# Designing a minibinder against an Rsd/AlgQ anti-sigma factor

The target is an Rsd/AlgQ family anti-sigma factor from Gammaproteobacteria.

Target sequence: MLIVTTPAPEAIVERRSQSHRAIEKLVGHRAHMLSLYGELAAHRPYSGAENSEYILSLVQRFCQALIDYTADAHFRLYRFVDNNKERRESVSNIANQVYPAIEESTQLILDFNDKYDAGGDKENDLVSLEHDLSLLGEKLADRIEQEDLLVDVLRASRI

Starting binder: DDDDDDDEFDEALDEAFDMVEESGDDSGESRFIKFFAALENFADDNDLSEKLKRRALIEFYRRFR

The predicted pose of the binder on its target:
Amino acid sequence: MLIVTTPAPEAIVERRSQSHRAIEKLVGHRAHMLSLYGELAAHRPYSGAENSEYILSLVQRFCQALIDYTADAHFRLYRFVDNNKERRESVSNIANQVYPAIEESTQLILDFNDKYDAGGDKENDLVSLEHDLSLLGEKLADRIEQEDLLVDVLRASRI
Amino acid sequence: DDDDDDDEFDEALDEAFDMVEESGDDSGESRFIKFFAALENFADDNDLSEKLKRRALIEFYRRFR
Repeated sequence: MLIVTTPAPEAIVERRSQSHRAIEKLVGHRAHMLSLYGELAAHRPYSGAENSEYILSLVQRFCQALIDYTADAHFRLYRFVDNNKERRESVSNIANQVYPAIEESTQLILDFNDKYDAGGDKENDLVSLEHDLSLLGEKLADRIEQEDLLVDVLRASRI
Repeated sequence: DDDDDDDEFDEALDEAFDMVEESGDDSGESRFIKFFAALENFADDNDLSEKLKRRALIEFYRRFR
């Protein structure tokens, strides 16, 4: 008796699902982090503000979201670069192109978190916050532009 | 909560650092890629917690910068 079963390349479907899920999680973490950045920016100027306790708590929530986004990006995006050893040369070239912006922004992110996550001297922290947040925002914009080059290549190559 | 996860992860970190050092790579990109790939190998069944991902990021950049 003929038994016809569908061919089942579940391994291929699983890899595509992992890639989609990783990119969606990264975008979600990024969106959450950027929402907190925007809320912080809306409260300028910071020093002398009557709502300084709220601003400091917002900074700490932003620091948490910032480091979560950064760490998640390291594990999700660059896992695919290494695990696709013989992928298209364009993926490897784009990864090399974007890495300097990733590294530079990560150093700045870690420095920012070291300064503001400790919850130490509230008034001195607020004096420097406007400058530090402006620099961080510039580097985040550069990072995100470069990250999206890699994300776009990874999305296109899965077909 | 103050469990064995930190001890097992500490051993995985040490081994990942050893693998990067043994590779002899001088490029920040190459070290970075190898380090995080090595952690994926150790955490084969993992859902690395958000906490452990943060520790890995922080430890790497403290060691190499």

All structures and outcomes here are computed predictions, not laboratory measurements.

## Step 1: p.Arg54Met

With p.Arg54Met, predicted affinity falls. Binder Arg54, on helix 3, lies against target Ile67 and forms a salt bridge with Asp68. Methionine offers a greasy chain but no charge, and the model cannot place this variant reliably. The ion pair probably matters, and arginine stays.

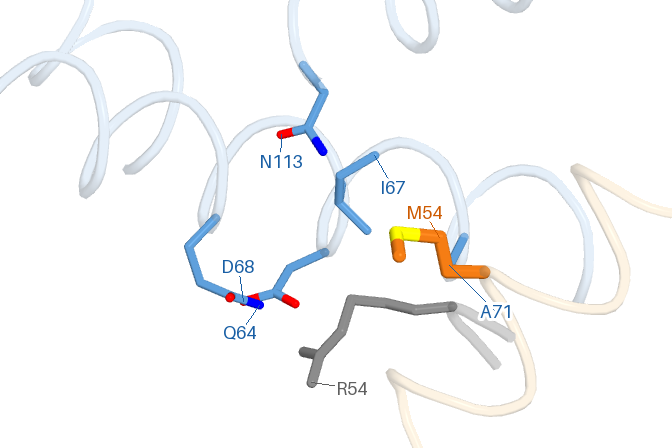
The p.Arg54Met site near target Ile67 and Asp68, with the old side chain gray, the new one orange and target residues blue. Each close-up shows one of several predicted models, with close polar atoms joined by dashes; the description keeps to bonds found in a majority of the models.

## Step 2: p.Phe32Ala

The p.Phe32Ala variant is far superior by the score and becomes the working design. On binder helix 2, Phe32 contacts target His74, Tyr78 and Tyr99, whereas alanine reaches only Tyr99. Binder Glu40 also loses its salt bridge to target Arg79. These losses do not explain the gain, though the rigid ring may fit poorly among the target's aromatics.

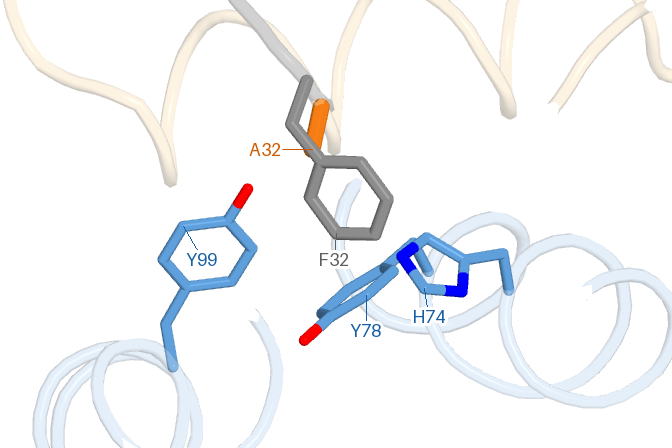
Binder p.Phe32Ala with target His74, Tyr78 and Tyr99.

## Step 3: p.Leu57Glu

Next, p.Leu57Glu is predicted to destabilize the complex severely and is dropped. Leu57, on binder helix 3, rests against target Thr70, Ala71 and His74. Glutamate keeps those neighbors and hydrogen-bonds to His74, but the binder shifts, and its Glu29 leaves target Asn96. Burying a carboxylate probably costs more than the new bond repays.

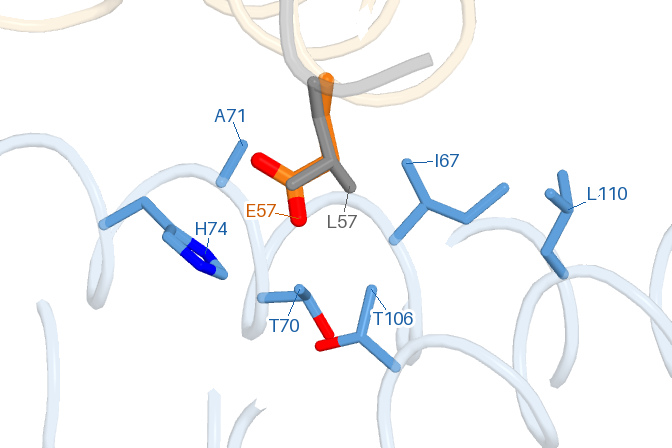
Binder p.Leu57Glu with target Thr70, Ala71 and His74.

## Step 4: p.Glu29Gln + p.Glu50Arg + p.Lys53Asp

This combination is less likely to bind, by the model, and is not kept. On binder helix 3, Arg50 turns a repulsion from target Asp68 into a salt bridge, but Asp53 gives up lysine's bridge to target Asp72. On helix 2, Gln29 loses target Asn96 while staying against Tyr99. The losses may outweigh the new ion pair, though no replacement can be blamed individually.

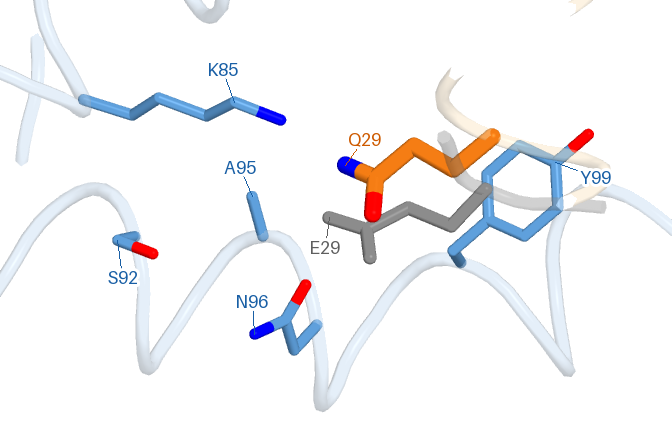
Binder p.Glu29Gln with target Ala95, Asn96 and Tyr99.

## Step 5: p.Gly28Leu + p.Lys53Gln + p.Ala56Phe

Together these replacements are inferior by the score, so the working design stands. Binder residue 28, on helix 2, grazes target Tyr99 as glycine, and Glu103 and Gln107 as leucine. Phe56, on helix 3, meets target Phe75 just as alanine does, while Gln53 forfeits the salt bridge to target Asp72. The added bulk seems to buy little, but the effects cannot be separated.

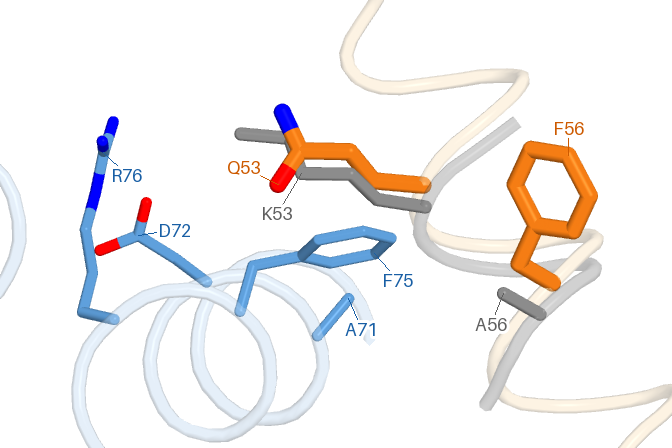
Binder p.Lys53Gln + p.Ala56Phe with target Asp72, Phe75 and Arg76.

## Step 6: p.Phe36Leu

Predicted affinity falls sharply with p.Phe36Leu. Phe36, on binder helix 2, nestles against target His74 and Phe75, and the leucine variant has no dependable docked position. Leucine is also hydrophobic, so the site probably needs the reach and flat face of a ring. Phenylalanine stays.

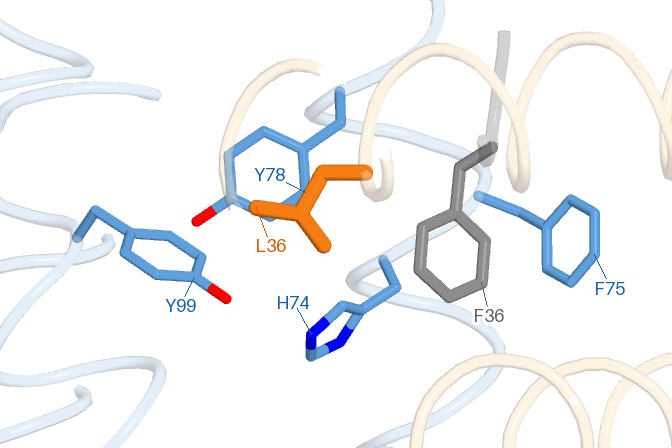
Binder p.Phe36Leu, laid onto the earlier design's pose, with target His74, Phe75 and Tyr78.

## Step 7: p.Ala56Asn

The model finds p.Ala56Asn much less likely to bind, and it is discarded. The methyl of binder Ala56 sits against target Phe75; with asparagine, the arrangement of the complex becomes uncertain. A polar amide probably suits that ring poorly, and asparagine also favors a helix less than alanine does.

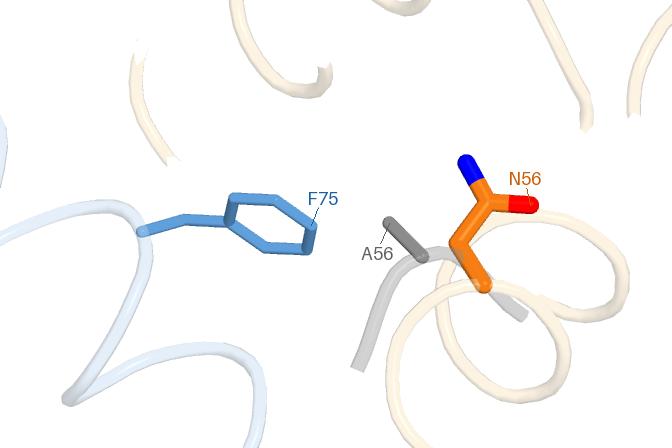
Binder p.Ala56Asn with target Phe75.

## Step 8: p.Ala43Ile

With p.Ala43Ile, predicted affinity is essentially unchanged. Neither side chain at this binder loop position holds a steady contact with the target, which probably explains the indifference. Alanine is retained.

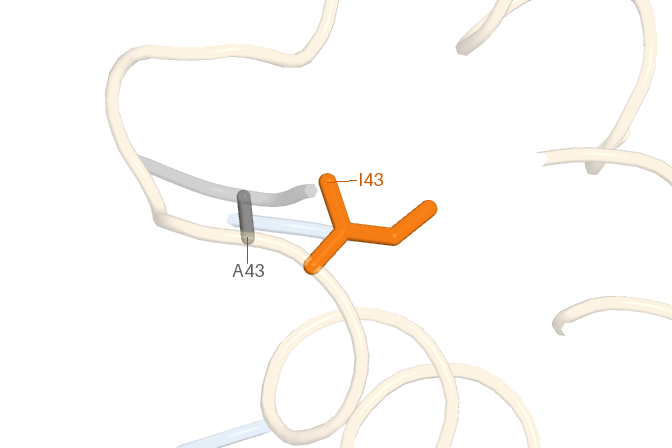
Binder p.Ala43Ile, with the old binder laid onto the new pose and no target residue close enough to draw.

## Step 9: p.Ile33Leu

The p.Ile33Leu variant is about level by the score and is not adopted. Ile33, on binder helix 2, touches target Tyr78, Val81 and Asp82. Leucine keeps the first two and trades Asp82 for Tyr99, suggesting that either aliphatic shape serves here.

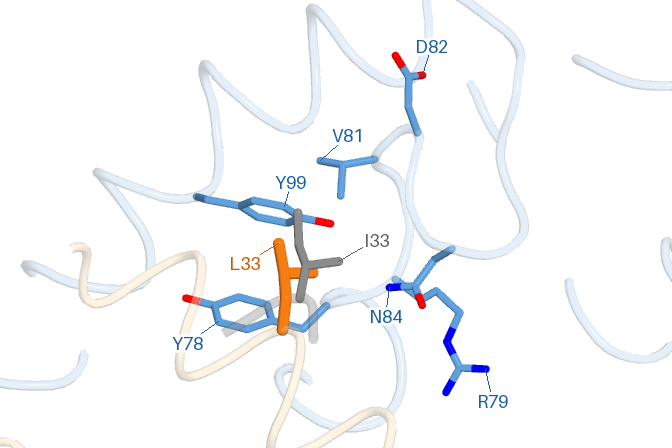
Binder p.Ile33Leu with target Tyr78, Val81, Asp82 and Tyr99.

## Step 10: p.Glu29Leu

Replacement p.Glu29Leu is predicted to stabilize the complex and enters the working design. Binder Glu29 lies against target Asn96 and Tyr99, hydrogen-bonding to the Asn96 backbone. Leucine sacrifices that bond but keeps both neighbors and adds Tyr78 and Ala95. This largely nonpolar patch apparently rewards hydrophobic coverage. A new salt bridge from binder Asp45 to target Lys25 may also contribute.

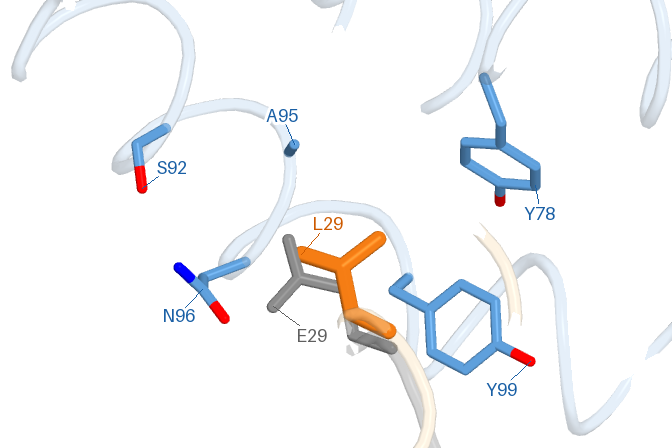
Binder p.Glu29Leu with target Tyr78, Ala95, Asn96 and Tyr99.

## Step 11: p.Glu40Tyr + p.Lys53Glu + p.Tyr61Phe

This set is far inferior by the score and is dropped. Binder Tyr40, on helix 2, exchanges a salt bridge to target Arg79 for contact with Phe75 and Arg79 and a hydrogen bond to Arg76. Binder Glu53 pairs with target Arg76 instead of Asp72. On helix 3, Phe61 still covers target Thr106 and Leu110 but loses tyrosine's hydrogen bonds to His74 and Tyr99. Any of these changes could be responsible.

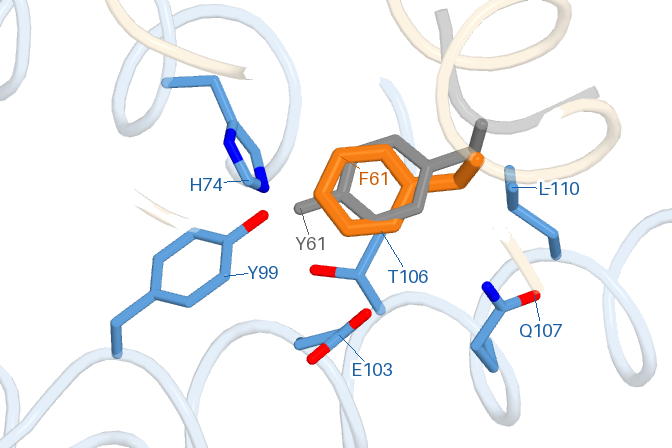
Binder p.Tyr61Phe with target His74, Tyr99, Thr106 and Leu110.

## Step 12: p.Asp4Glu + p.Phe17Leu + p.Ala32Arg

Predicted affinity rises with these replacements, and all are carried forward. Binder positions 4 and 17, on helix 1, have no stable target contact before or after. Where Ala32 touches only target Tyr99, arginine extends along Tyr78 and Tyr99, hydrogen-bonds to Tyr99 and forms a salt bridge with Glu103. A flexible chain with a charged tip may fit where the original phenylalanine seemed awkward. Arg32 is the plausible contributor, although it is not tested alone.

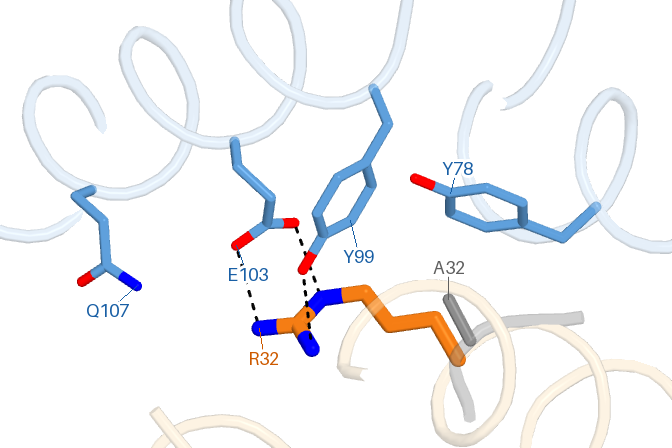
Binder p.Ala32Arg with target Tyr78, Tyr99 and Glu103.

## Step 13: p.Leu39Met + p.Asn41Asp + p.Lys53Glu

By the model, this variant is about as likely to bind as the working design, which stays. On binder helix 2, Met39 preserves leucine's contact with target Phe75, and Asp41 brushes Arg79, where asparagine has no steady partner. Binder Glu53 gains a salt bridge to target Arg76 but now faces Asp72 with like charge. Binder Glu40 also bridges to Arg76, so gains and losses may cancel.

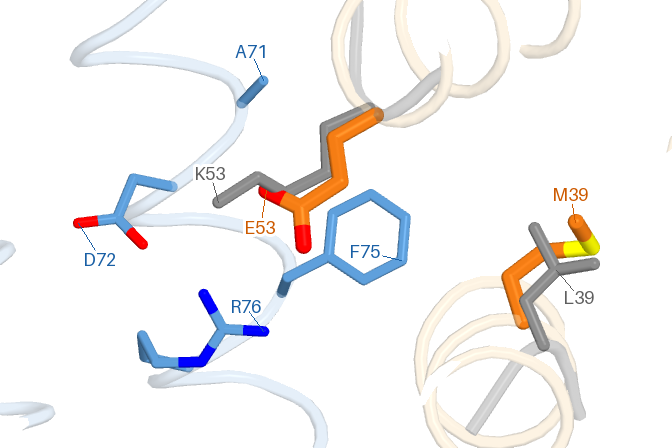
Binder p.Lys53Glu + p.Leu39Met with target Asp72, Phe75 and Arg76.

## Step 14: p.Ile33Tyr

The p.Ile33Tyr replacement is predicted to destabilize the complex greatly and is rejected. Tyrosine keeps target Tyr78 and Asp82 but swaps Val81 for Arg79. Nearby, binder Phe36 loses target Tyr78, and binder Ala37 loses Asp82. Since leucine is tolerated, the ring is probably too bulky to let helix 2 settle.

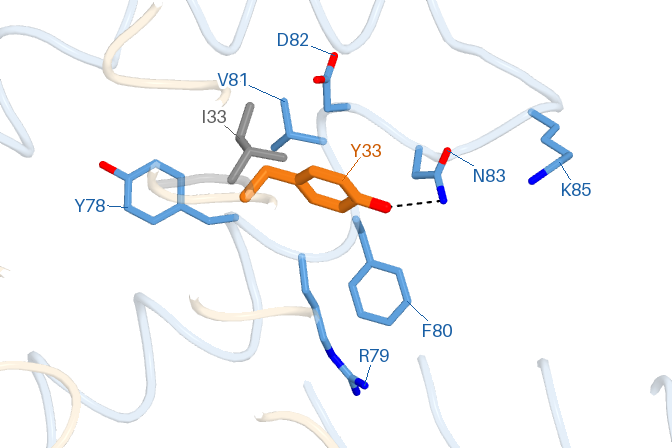
Binder p.Ile33Tyr with target Tyr78, Arg79, Val81 and Asp82.

## Step 15: p.Lys53Glu

On its own, p.Lys53Glu makes predicted affinity fall steeply, so lysine stays. Binder Lys53 leans on target Phe75 and pairs with Asp72, despite nearby Arg76. With glutamate, no reliable complex emerges, plausibly because that attraction becomes repulsion. The same replacement is tolerated in step 13, so its companions there may compensate.

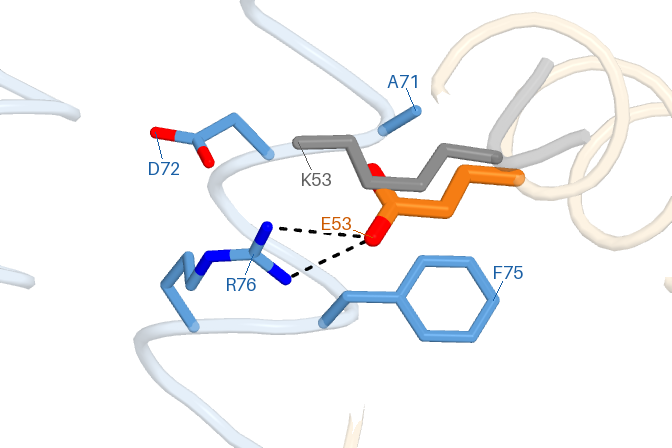
Binder p.Lys53Glu with target Asp72, Phe75 and Arg76.

## Step 16: p.Tyr61Phe

Alone, p.Tyr61Phe is far less likely to bind, by the model, and is set aside. In the working design, binder Tyr61 lies across target Thr106, Gln107 and Leu110 and hydrogen-bonds to His74 and Glu103. Removing just the hydroxyl leaves the docking uncertain, suggesting that those bonds anchor helix 3.

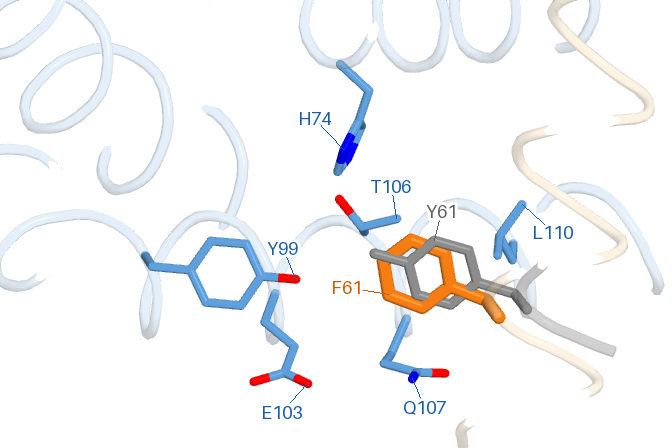
Binder p.Tyr61Phe with target His74, Glu103, Thr106 and Leu110.

## Step 17: p.Leu29Val + p.Ala37Tyr + p.Arg65Val

These replacements prove much inferior by the score, and none is kept. Beforehand, binder Leu29 covers the patch around target Ala95, Ala37 on helix 2 abuts target Asp82, and the terminal Arg65 skims target Gln107. The variant cannot be placed with confidence. Val29 may be too short or Tyr37 too large, but neither is isolated.

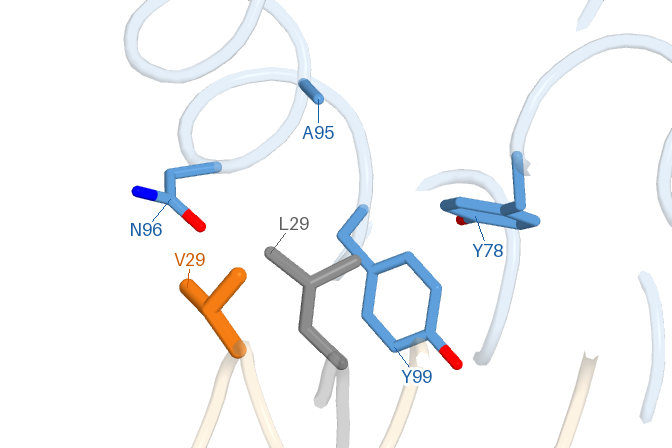
Binder p.Leu29Val with target Tyr78, Ala95, Asn96 and Tyr99.

## Step 18: p.Ile33Lys

With p.Ile33Lys, predicted affinity drops heavily, and isoleucine stays. Target Asp82 might seem a partner for lysine, yet the model finds no convincing binding mode. Binder position 33 also faces target Tyr78 and Val81, which probably favor a compact, uncharged side chain.

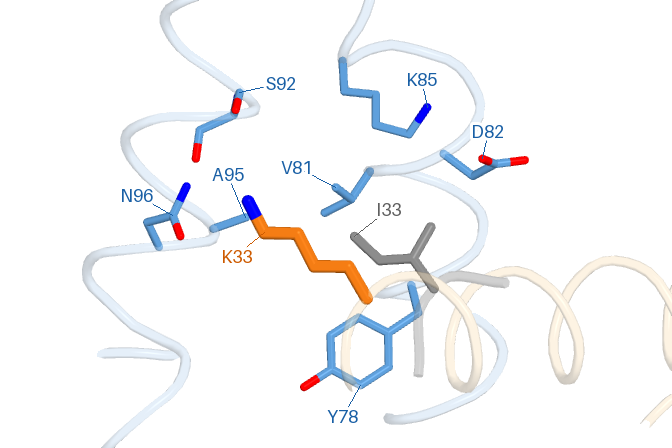
Binder p.Ile33Lys, laid onto the earlier design's pose, with target Tyr78, Val81 and Asp82.

## What the predictions favor

The best design comes from step 12 and carries p.Asp4Glu + p.Phe17Leu + p.Glu29Leu + p.Ala32Arg. It is far superior to the start by the score, with a confidently modelled interface.

Final binder: DDDEDDDEFDEALDEALDMVEESGDDSGLSRRIKFFAALENFADDNDLSEKLKRRALIEFYRRFR

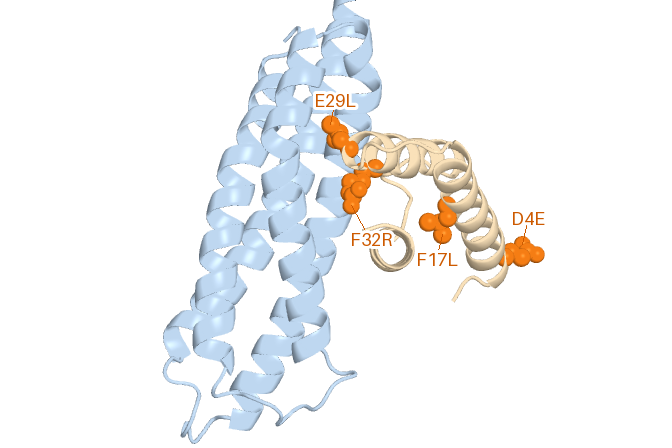
The final complex, target pale blue and binder pale orange, with side chains that differ from the start as orange spheres.

On binder helix 2, the predictions favor leucine at 29 against target Ala95 and Tyr99, isoleucine or leucine at 33 against Tyr78 and Val81, and phenylalanine at 36 against His74 and Phe75. Position 32 does much better with alanine than phenylalanine, and probably better still with arginine reaching target Glu103.

On helix 3, they favor positive side chains at 53 and 54, facing target Asp72 and Asp68. Nonpolar Ala56 and Leu57 suit the surface around target Ala71 and Phe75, while Tyr61 appears to need its hydroxyl for target His74 and Glu103.

The modelled interface argues against a ring or lysine at binder position 33, leucine at 36, asparagine at 56, glutamate at 57, and removing the positive charge at 53 or 54 without compensation.